Biochemist: Which sequences are we working with?

Structural biologist: The target is ferrous iron transport protein A from Bacillota: MTLDKLGPGQAGVILELNTGGGMRRRLMDLGFSAGEHVECVLKSPPGDPRAYLVRGTVTALRGKDAAEITVRAEDGACNMCLAARCNSGAENKEG

The starting binder is a nanobody, numbered sequentially along its chain: QVQLQESGGGLVAAGGSLRLSCAASGNIDNIVLTGWYRQAPGKERELVASIFSNGITLYADSVKGRFTISRDNAKNTVYLAMASLKPEDTAVYYCAALDIDYINPGANLHDQLNYWGQGTQVTVSS

Here is the predicted structure of the unmutated complex.
Amino acid sequence: MTLDKLGPGQAGVILELNTGGGMRRRLMDLGFSAGEHVECVLKSPPGDPRAYLVRGTVTALRGKDAAEITVRAEDGACNMCLAARCNSGAENKEG
Amino acid sequence: QVQLQESGGGLVAAGGSLRLSCAASGNIDNIVLTGWYRQAPGKERELVASIFSNGITLYADSVKGRFTISRDNAKNTVYLAMASLKPEDTAVYYCAALDIDYINPGANLHDQLNYWGQGTQVTVSS
């Protein structure tokens, strides 16, 4: 699936950056790389912007740029329908 | 327009505790992120902690395990509980908030806060 399909509170693992040129370089500088955990923390109802947590940094992205990032969703114990938030504390942010 | 009102600062001995409050008023429907920043004399302002509208929290490494950010949605108030205070925590603490309409894509969100309080002094004596 692509990153733009993660809703707020949903997480995944980055598989591939299919963004071109300068955007790919910028994303890598902001911590986006294959194998990294990513969580959607904000998604605007009008479409843009979105915000994603990767390696402790929150990056705003347009939906078109998020759609160029392939992810594997990993939210077996926490999903939007059963728990709006998995935890209200800080313990699920960093290992 | 959003107004942010900080309270709870003061003088406290090292090892002590304080709780800062940030009450928000005005057109707050578009606020998606509220954070605490601090600035010590001669230093740059730095992020301390932030909380998103969905309850996700982030902390600076220097305060993890000592500070807790929380929100009371009924009162539109964000709190910063500070424990085990050190002299190095002495600073003016600012509440800041981000309106979703001010976000620039392709950049770090915490550099884009567009509403700021007046600040509250926290002084930790040794």

Biochemist: Where does it sit?

Structural biologist: Its CDR3 runs along the target's strand from Thr57 to Leu61, making backbone hydrogen bonds with Val58 and Ala60, and reaches loop residues Ser44 and Pro49. CDR1 and CDR2 cover the target's Val41 and Leu42. All structures and effects here are computed predictions of the interface, not measurements. Each variant is compared with the parent, the best design so far.

Biochemist: What does G55E do in CDR2?

Structural biologist: It is predicted to leave binding about the same. Neither glycine nor glutamate keeps a steady contact with the target, so the charge seems to have no partner. The parent stays.

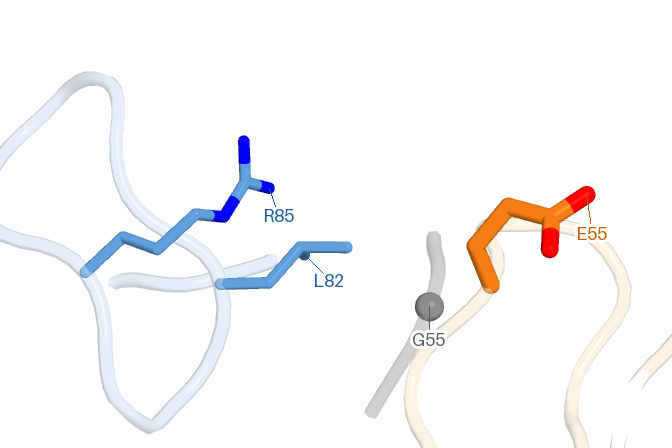
G55E near the target's Leu82 and Arg85, with the old side chain gray, the new one orange and target residues blue. Here and below, any dashes link polar atoms that lie close in one sampled model; the text counts only contacts that most of the models share.

Biochemist: And L58S+I100L, in CDR2 and CDR3?

Structural biologist: The pair is predicted to diminish binding sharply and is dropped. In the parent, the binder's Leu58 grazes the target's Leu53 and Val58, while Ile100 rests on Ser44 and Pro49. The variant cannot be placed confidently, so its contacts and the culprit remain unknown.

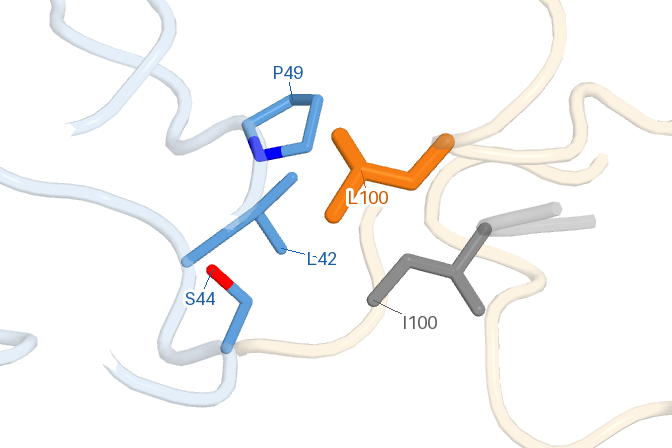
I100L with the target's Leu42, Ser44 and Pro49.

Biochemist: What about G55I+L58F?

Structural biologist: Predicted binding hardly moves, and we keep the parent. Ile55 finds no lasting contact. The binder's larger Phe58 settles against the target's Leu53 and Gly56, but that brings the pair no evident advantage.

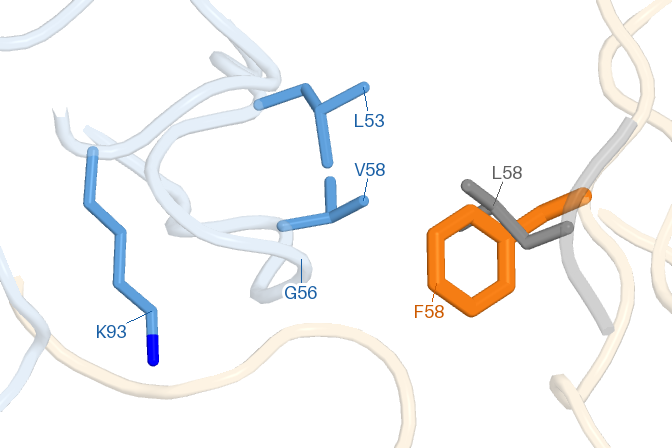
L58F with the target's Leu53, Gly56, Val58 and Lys93.

Biochemist: How does I100M fare?

Structural biologist: No real change in binding is expected. The flexible methionine touches the target's Pro45 instead of Ser44 and Pro49, apparently an even trade. Ile100 remains.

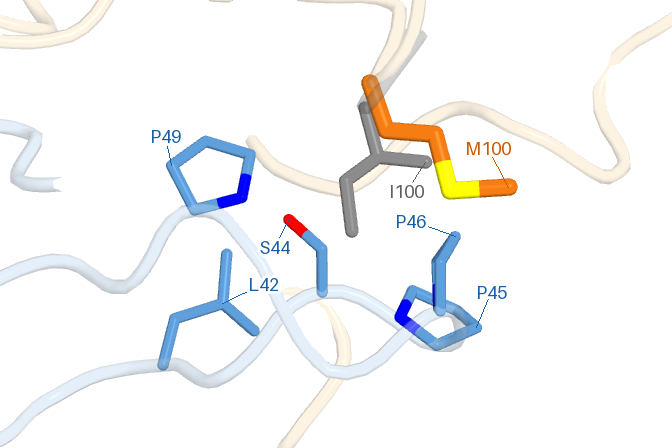
I100M with the target's Ser44, Pro45, Pro46 and Pro49.

Biochemist: Take F52Y+N104R, in CDR2 and CDR3.

Structural biologist: Together they are predicted to be neutral, so neither is kept. The binder's ring at 52 stays on the target's Val41 and exchanges Val58 for Leu42. Arg104, like the asparagine, only brushes the target's Ala60.

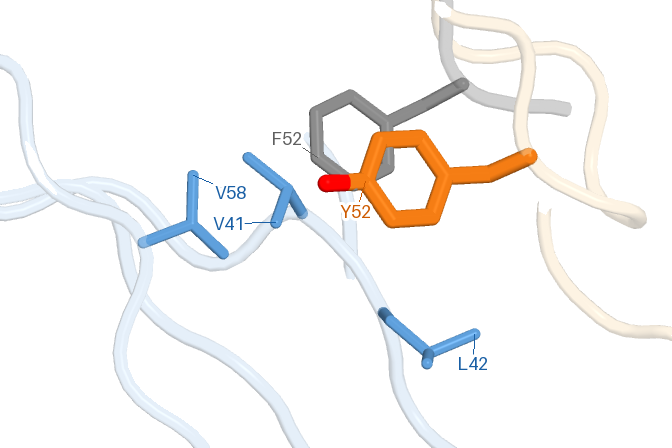
F52Y with the target's Val41, Leu42 and Val58.

Biochemist: What happens with G106F in CDR3?

Structural biologist: It is predicted to boost binding and becomes the parent. Glycine offers just a backbone hydrogen bond to the target's Ala60. Phenylalanine keeps it and nestles among Met23, Arg26, Leu27, Leu30, Leu61 and Asp65, mostly helix residues. The ring probably fills a largely hydrophobic pocket that glycine leaves empty. The binder's Leu109 also gains contact with Ala51 and Ala60.

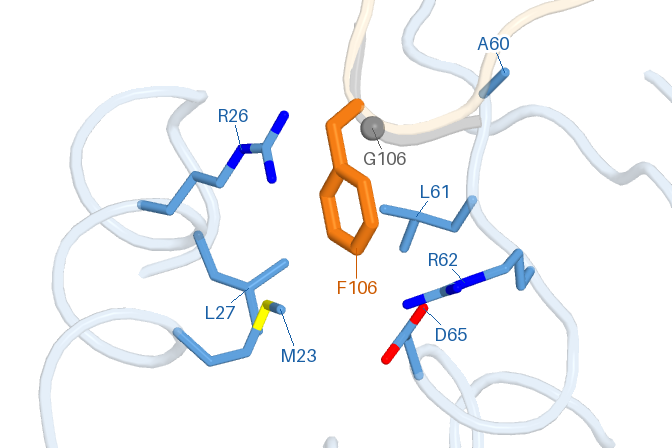
G106F with the target's Met23, Arg26, Leu27, Leu61 and Asp65.

Biochemist: And I103K, in the same loop?

Structural biologist: A large loss of binding is predicted, and the parent stands. Ile103 lies against the target's Pro49, whereas lysine yields no reliable model of the complex. A charge may suit that nonpolar contact poorly, but this is only a guess.

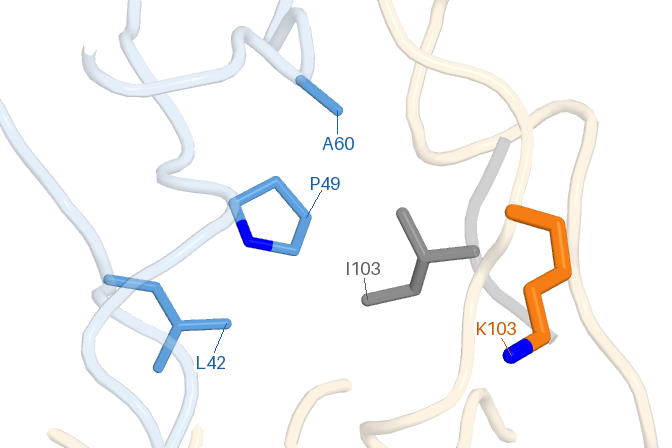
I103K with the target's Leu42, Pro49 and Ala60.

Biochemist: What does L109V do, further along CDR3?

Structural biologist: Binding is predicted to hold steady. Valine gives up the target's Ala51 but retains Val58 and Ala60, including the backbone hydrogen bond to Val58. A smaller aliphatic group seems sufficient, though the parent keeps leucine.

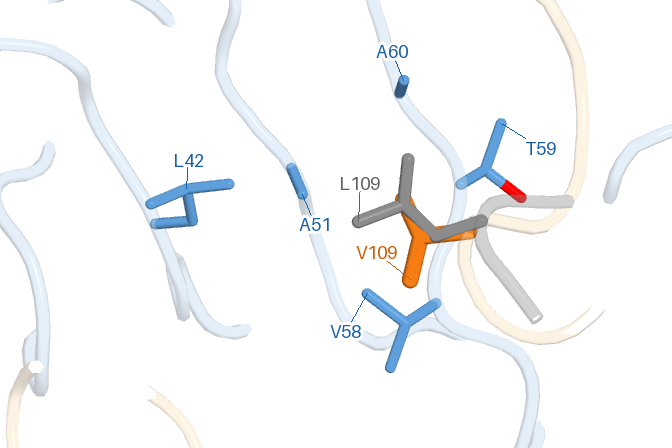
L109V with the target's Ala51, Val58 and Ala60.

Biochemist: How about I100Y?

Structural biologist: This replacement is predicted to boost binding, and it is carried forward. Tyrosine keeps the target's Ser44 and trades Pro49 for Pro45 and Pro46. Aromatic rings often pair well with prolines, which may be part of the gain. Elsewhere, the binder's Phe106 adds a backbone hydrogen bond to Arg26, and Leu109 loses Ala51 and Ala60.

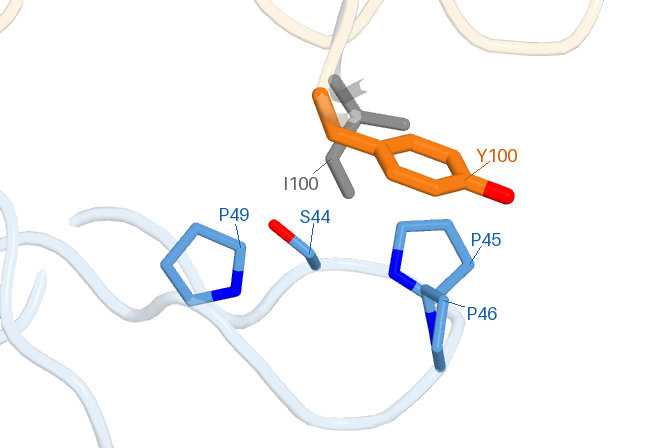
I100Y with the target's Ser44, Pro45, Pro46 and Pro49.

Biochemist: Then what about Y100F?

Structural biologist: It is predicted to diminish binding, so tyrosine stays. Phenylalanine touches the same target residues, Ser44, Pro45 and Pro46. The hydroxyl appears to matter, but the contacts don't show why.

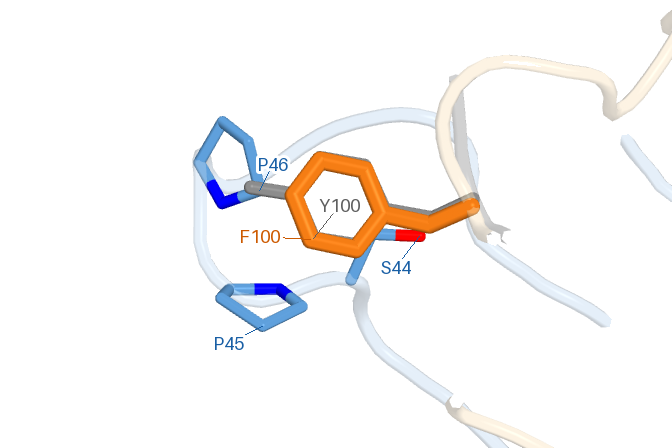
Y100F with the target's Ser44, Pro45 and Pro46.

Biochemist: And I56V+I103Y, in CDR2 and CDR3?

Structural biologist: They are predicted to diminish binding greatly and are discarded. The binder's shorter Val56 keeps the target's Val41 but loses Pro8, while Tyr103 adds Ala60 to Pro49. The nanobody shifts: its Asn54 meets Leu42, Tyr100 leaves Ser44, and Pro105 leaves Arg62. The bulky ring might displace CDR3, though either replacement could be responsible.

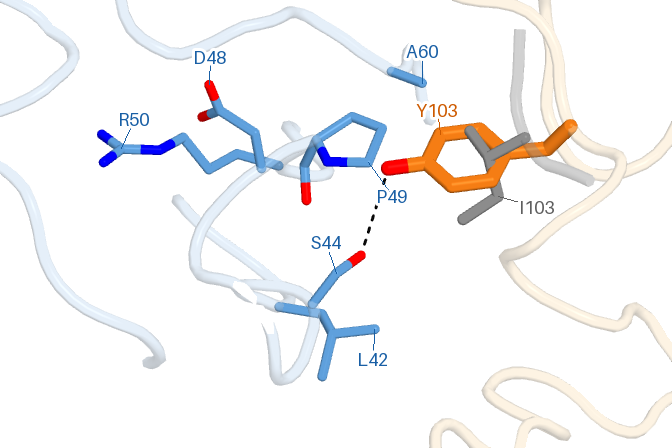
I103Y with the target's Ser44, Pro49 and Ala60.

Biochemist: What comes of F106W+L109F?

Structural biologist: Predicted binding falls steeply, leaving the parent in place. Trp106 retains the phenylalanine's contacts and adds a hydrogen bond to the target's Asp65. Phe109 spreads beyond Val58 onto Arg50, Ala51, Thr59 and Ala60. The binder's Phe52 and Asn54 also pick up Val58 and Leu42, respectively. These gains don't explain the loss, though two larger rings may crowd the interface.

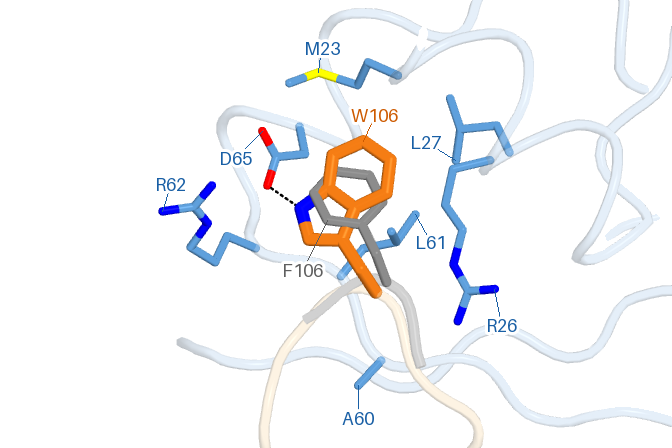
F106W with the target's Met23, Arg26, Leu27, Leu61 and Asp65.

Biochemist: What does F106Y do?

Structural biologist: The prediction is diminished binding, so Phe106 remains. Tyrosine hydrogen-bonds to the target's Asp65 and touches Arg62, but loses Leu27 and the backbone bond to Arg26. The new polar bond may not repay the cost of putting a hydroxyl in a greasy pocket.

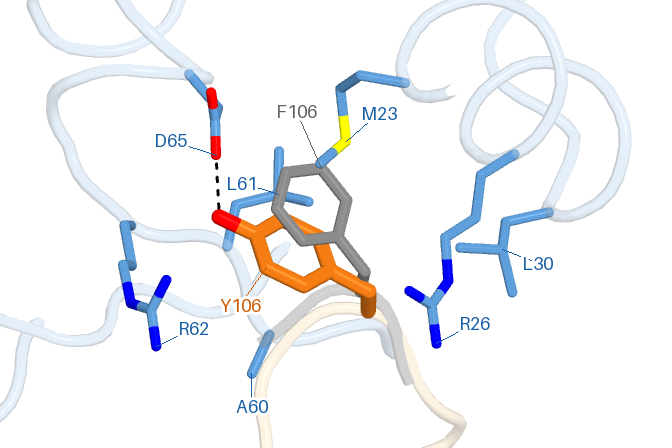
F106Y with the target's Met23, Arg26, Leu61, Arg62 and Asp65.

Biochemist: And L109Y?

Structural biologist: It is predicted to diminish binding and is set aside. Tyrosine keeps the backbone bond to the target's Val58 and extends over Arg50, Ala51, Thr59 and Ala60. The nanobody moves, bringing its Asn54 onto Leu42. Since valine is tolerated here, I suspect a ring is too bulky to sit comfortably against the strand.

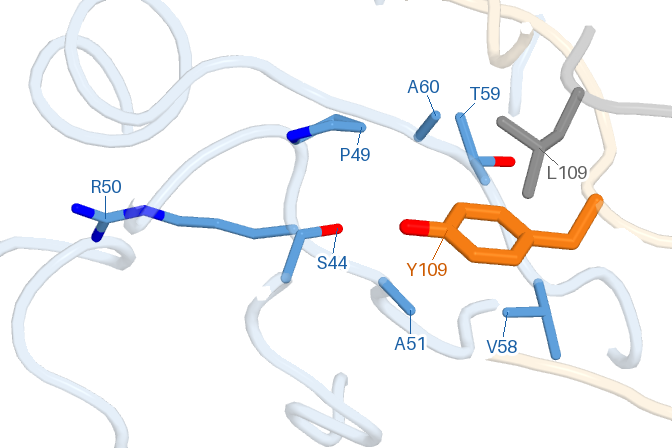
L109Y with the target's Arg50, Ala51, Val58, Thr59 and Ala60.

Biochemist: How does I56L+I103L compare?

Structural biologist: The pair is predicted to diminish binding severely, so both isoleucines stay. The binder's Leu56 holds the target's Val41 but loses Pro8. Leu103 touches Ala60 as well as Pro49, and Leu109 gains Ala51, Thr59 and Ala60. Leucine and isoleucine differ only in branching, so shape probably matters, though we can't tell at which position.

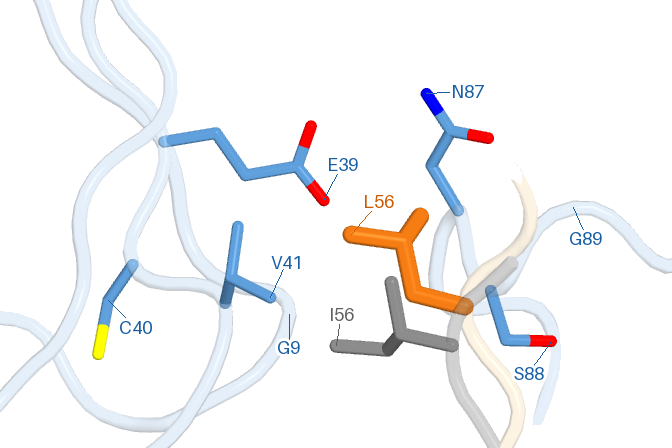
I56L with the target's Glu39, Cys40 and Val41.

Biochemist: What about N104E+L109V?

Structural biologist: This combination is predicted to boost binding and becomes the parent. Glu104 only skims the target's Ala60, as asparagine does. Val109 keeps Val58, backbone bond included, and adds Ala60, while Phe106 loses its backbone bond to Arg26. L109V is neutral in an earlier parent, which hints at a role for the glutamate, but neither is isolated in this background. The contacts offer little explanation.

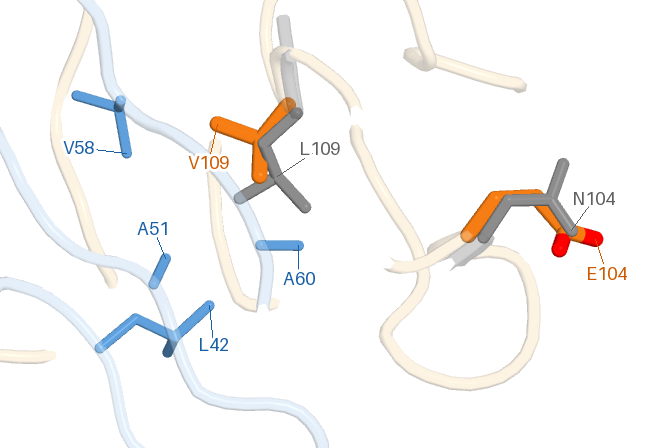
N104E+L109V with the target's Leu42, Ala51, Val58 and Ala60.

Biochemist: And F52L+Y100L?

Structural biologist: Binding is predicted to drop a long way, and neither is adopted. The binder's Leu52 keeps the target's Val41 and Val58 but loses Leu42. Leu100 abandons Pro45 and Pro46, touching Leu42, Ser44 and Pro49 as the nanobody shifts. Removing two broad rings plausibly loosens the fit, though their shares can't be separated.

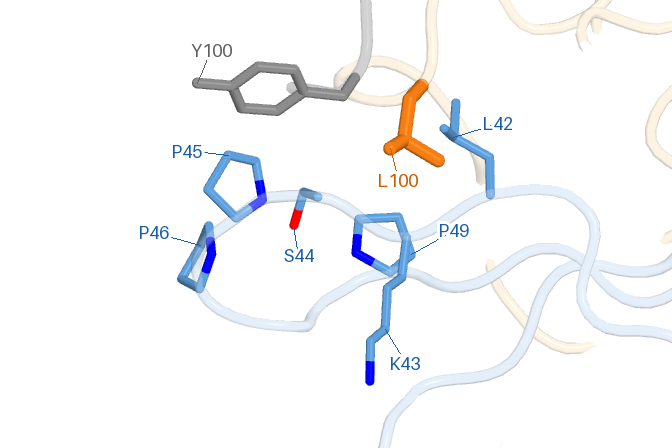
Y100L with the target's Leu42, Ser44, Pro45, Pro46 and Pro49.

Biochemist: What does G55D do?

Structural biologist: It makes essentially no predicted difference to binding, so glycine stays. The binder's Gly55 now grazes the target's Asn92, and aspartate has no stable contact. This position seems to lie outside the working interface.

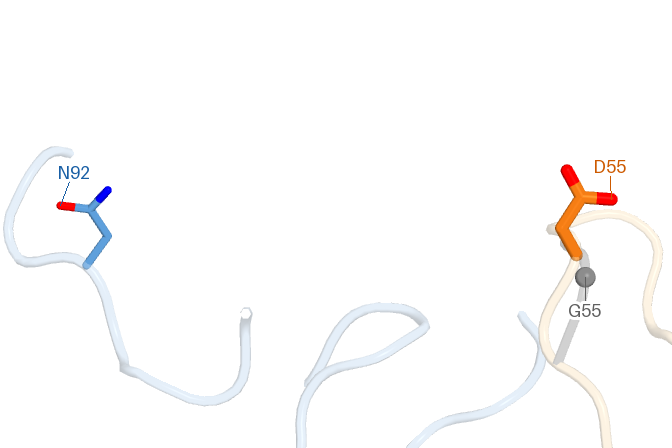
G55D with the target's Asn92.

Biochemist: And V32D, in CDR1?

Structural biologist: It is predicted to diminish binding heavily and is not kept. Valine rests on the target's Leu42. Aspartate still touches it and adds a hydrogen bond to Ser44, but stripping water from a carboxylate beside a leucine probably costs more than that bond returns.

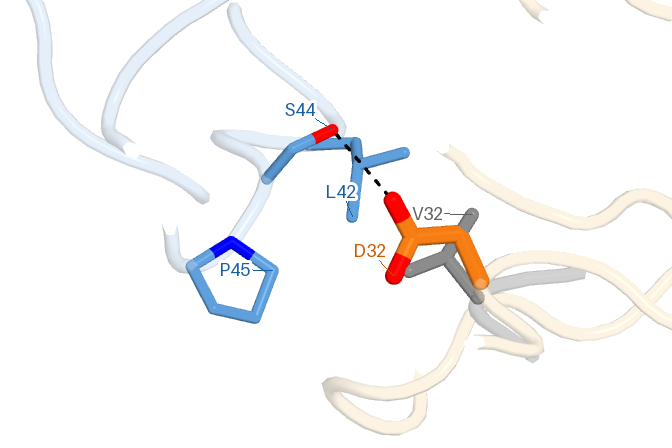
V32D with the target's Leu42, Ser44 and Pro45.

Biochemist: Which design comes out best overall?

Structural biologist: The one carrying I100Y+N104E+G106F+L109V, all in CDR3. It is predicted to boost binding greatly over the start, with a confidently modelled interface: QVQLQESGGGLVAAGGSLRLSCAASGNIDNIVLTGWYRQAPGKERELVASIFSNGITLYADSVKGRFTISRDNAKNTVYLAMASLKPEDTAVYYCAALDYDYIEPFANVHDQLNYWGQGTQVTVSS

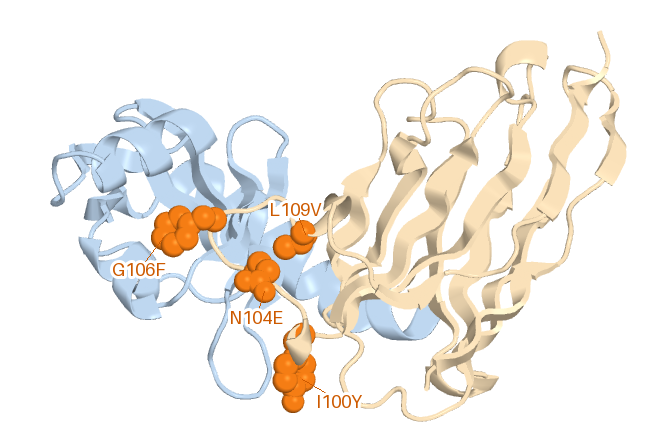
The final complex, with the target pale blue, the binder pale orange and side chains that differ from the start as orange spheres.

Biochemist: So what does this target want from a binder?

Structural biologist: The predictions favor a CDR3 whose residues 106, 107 and 109 make backbone hydrogen bonds with the target's Ala60 and Val58. On that frame, they favor phenylalanine at 106, in the pocket lined by Met23, Leu27, Leu30 and Leu61, and tyrosine at 100, against Pro45 and Pro46. Position 109 suits a compact aliphatic side chain, with valine and Glu104 favored as a pair.

They also favor keeping the binder's nonpolar Val32, Phe52 and Ile56 over the target's Val41 and Leu42, and Ile103 on Pro49, although the evidence for 52 and 56 comes only from paired replacements. The binder's position 55 seems tolerant. Avoid aspartate at 32, lysine at 103, tyrosine at 106 and aromatic rings at 109. In these models, an extra hydrogen bond or a wider contact does not make up for a side chain that fits its surroundings poorly.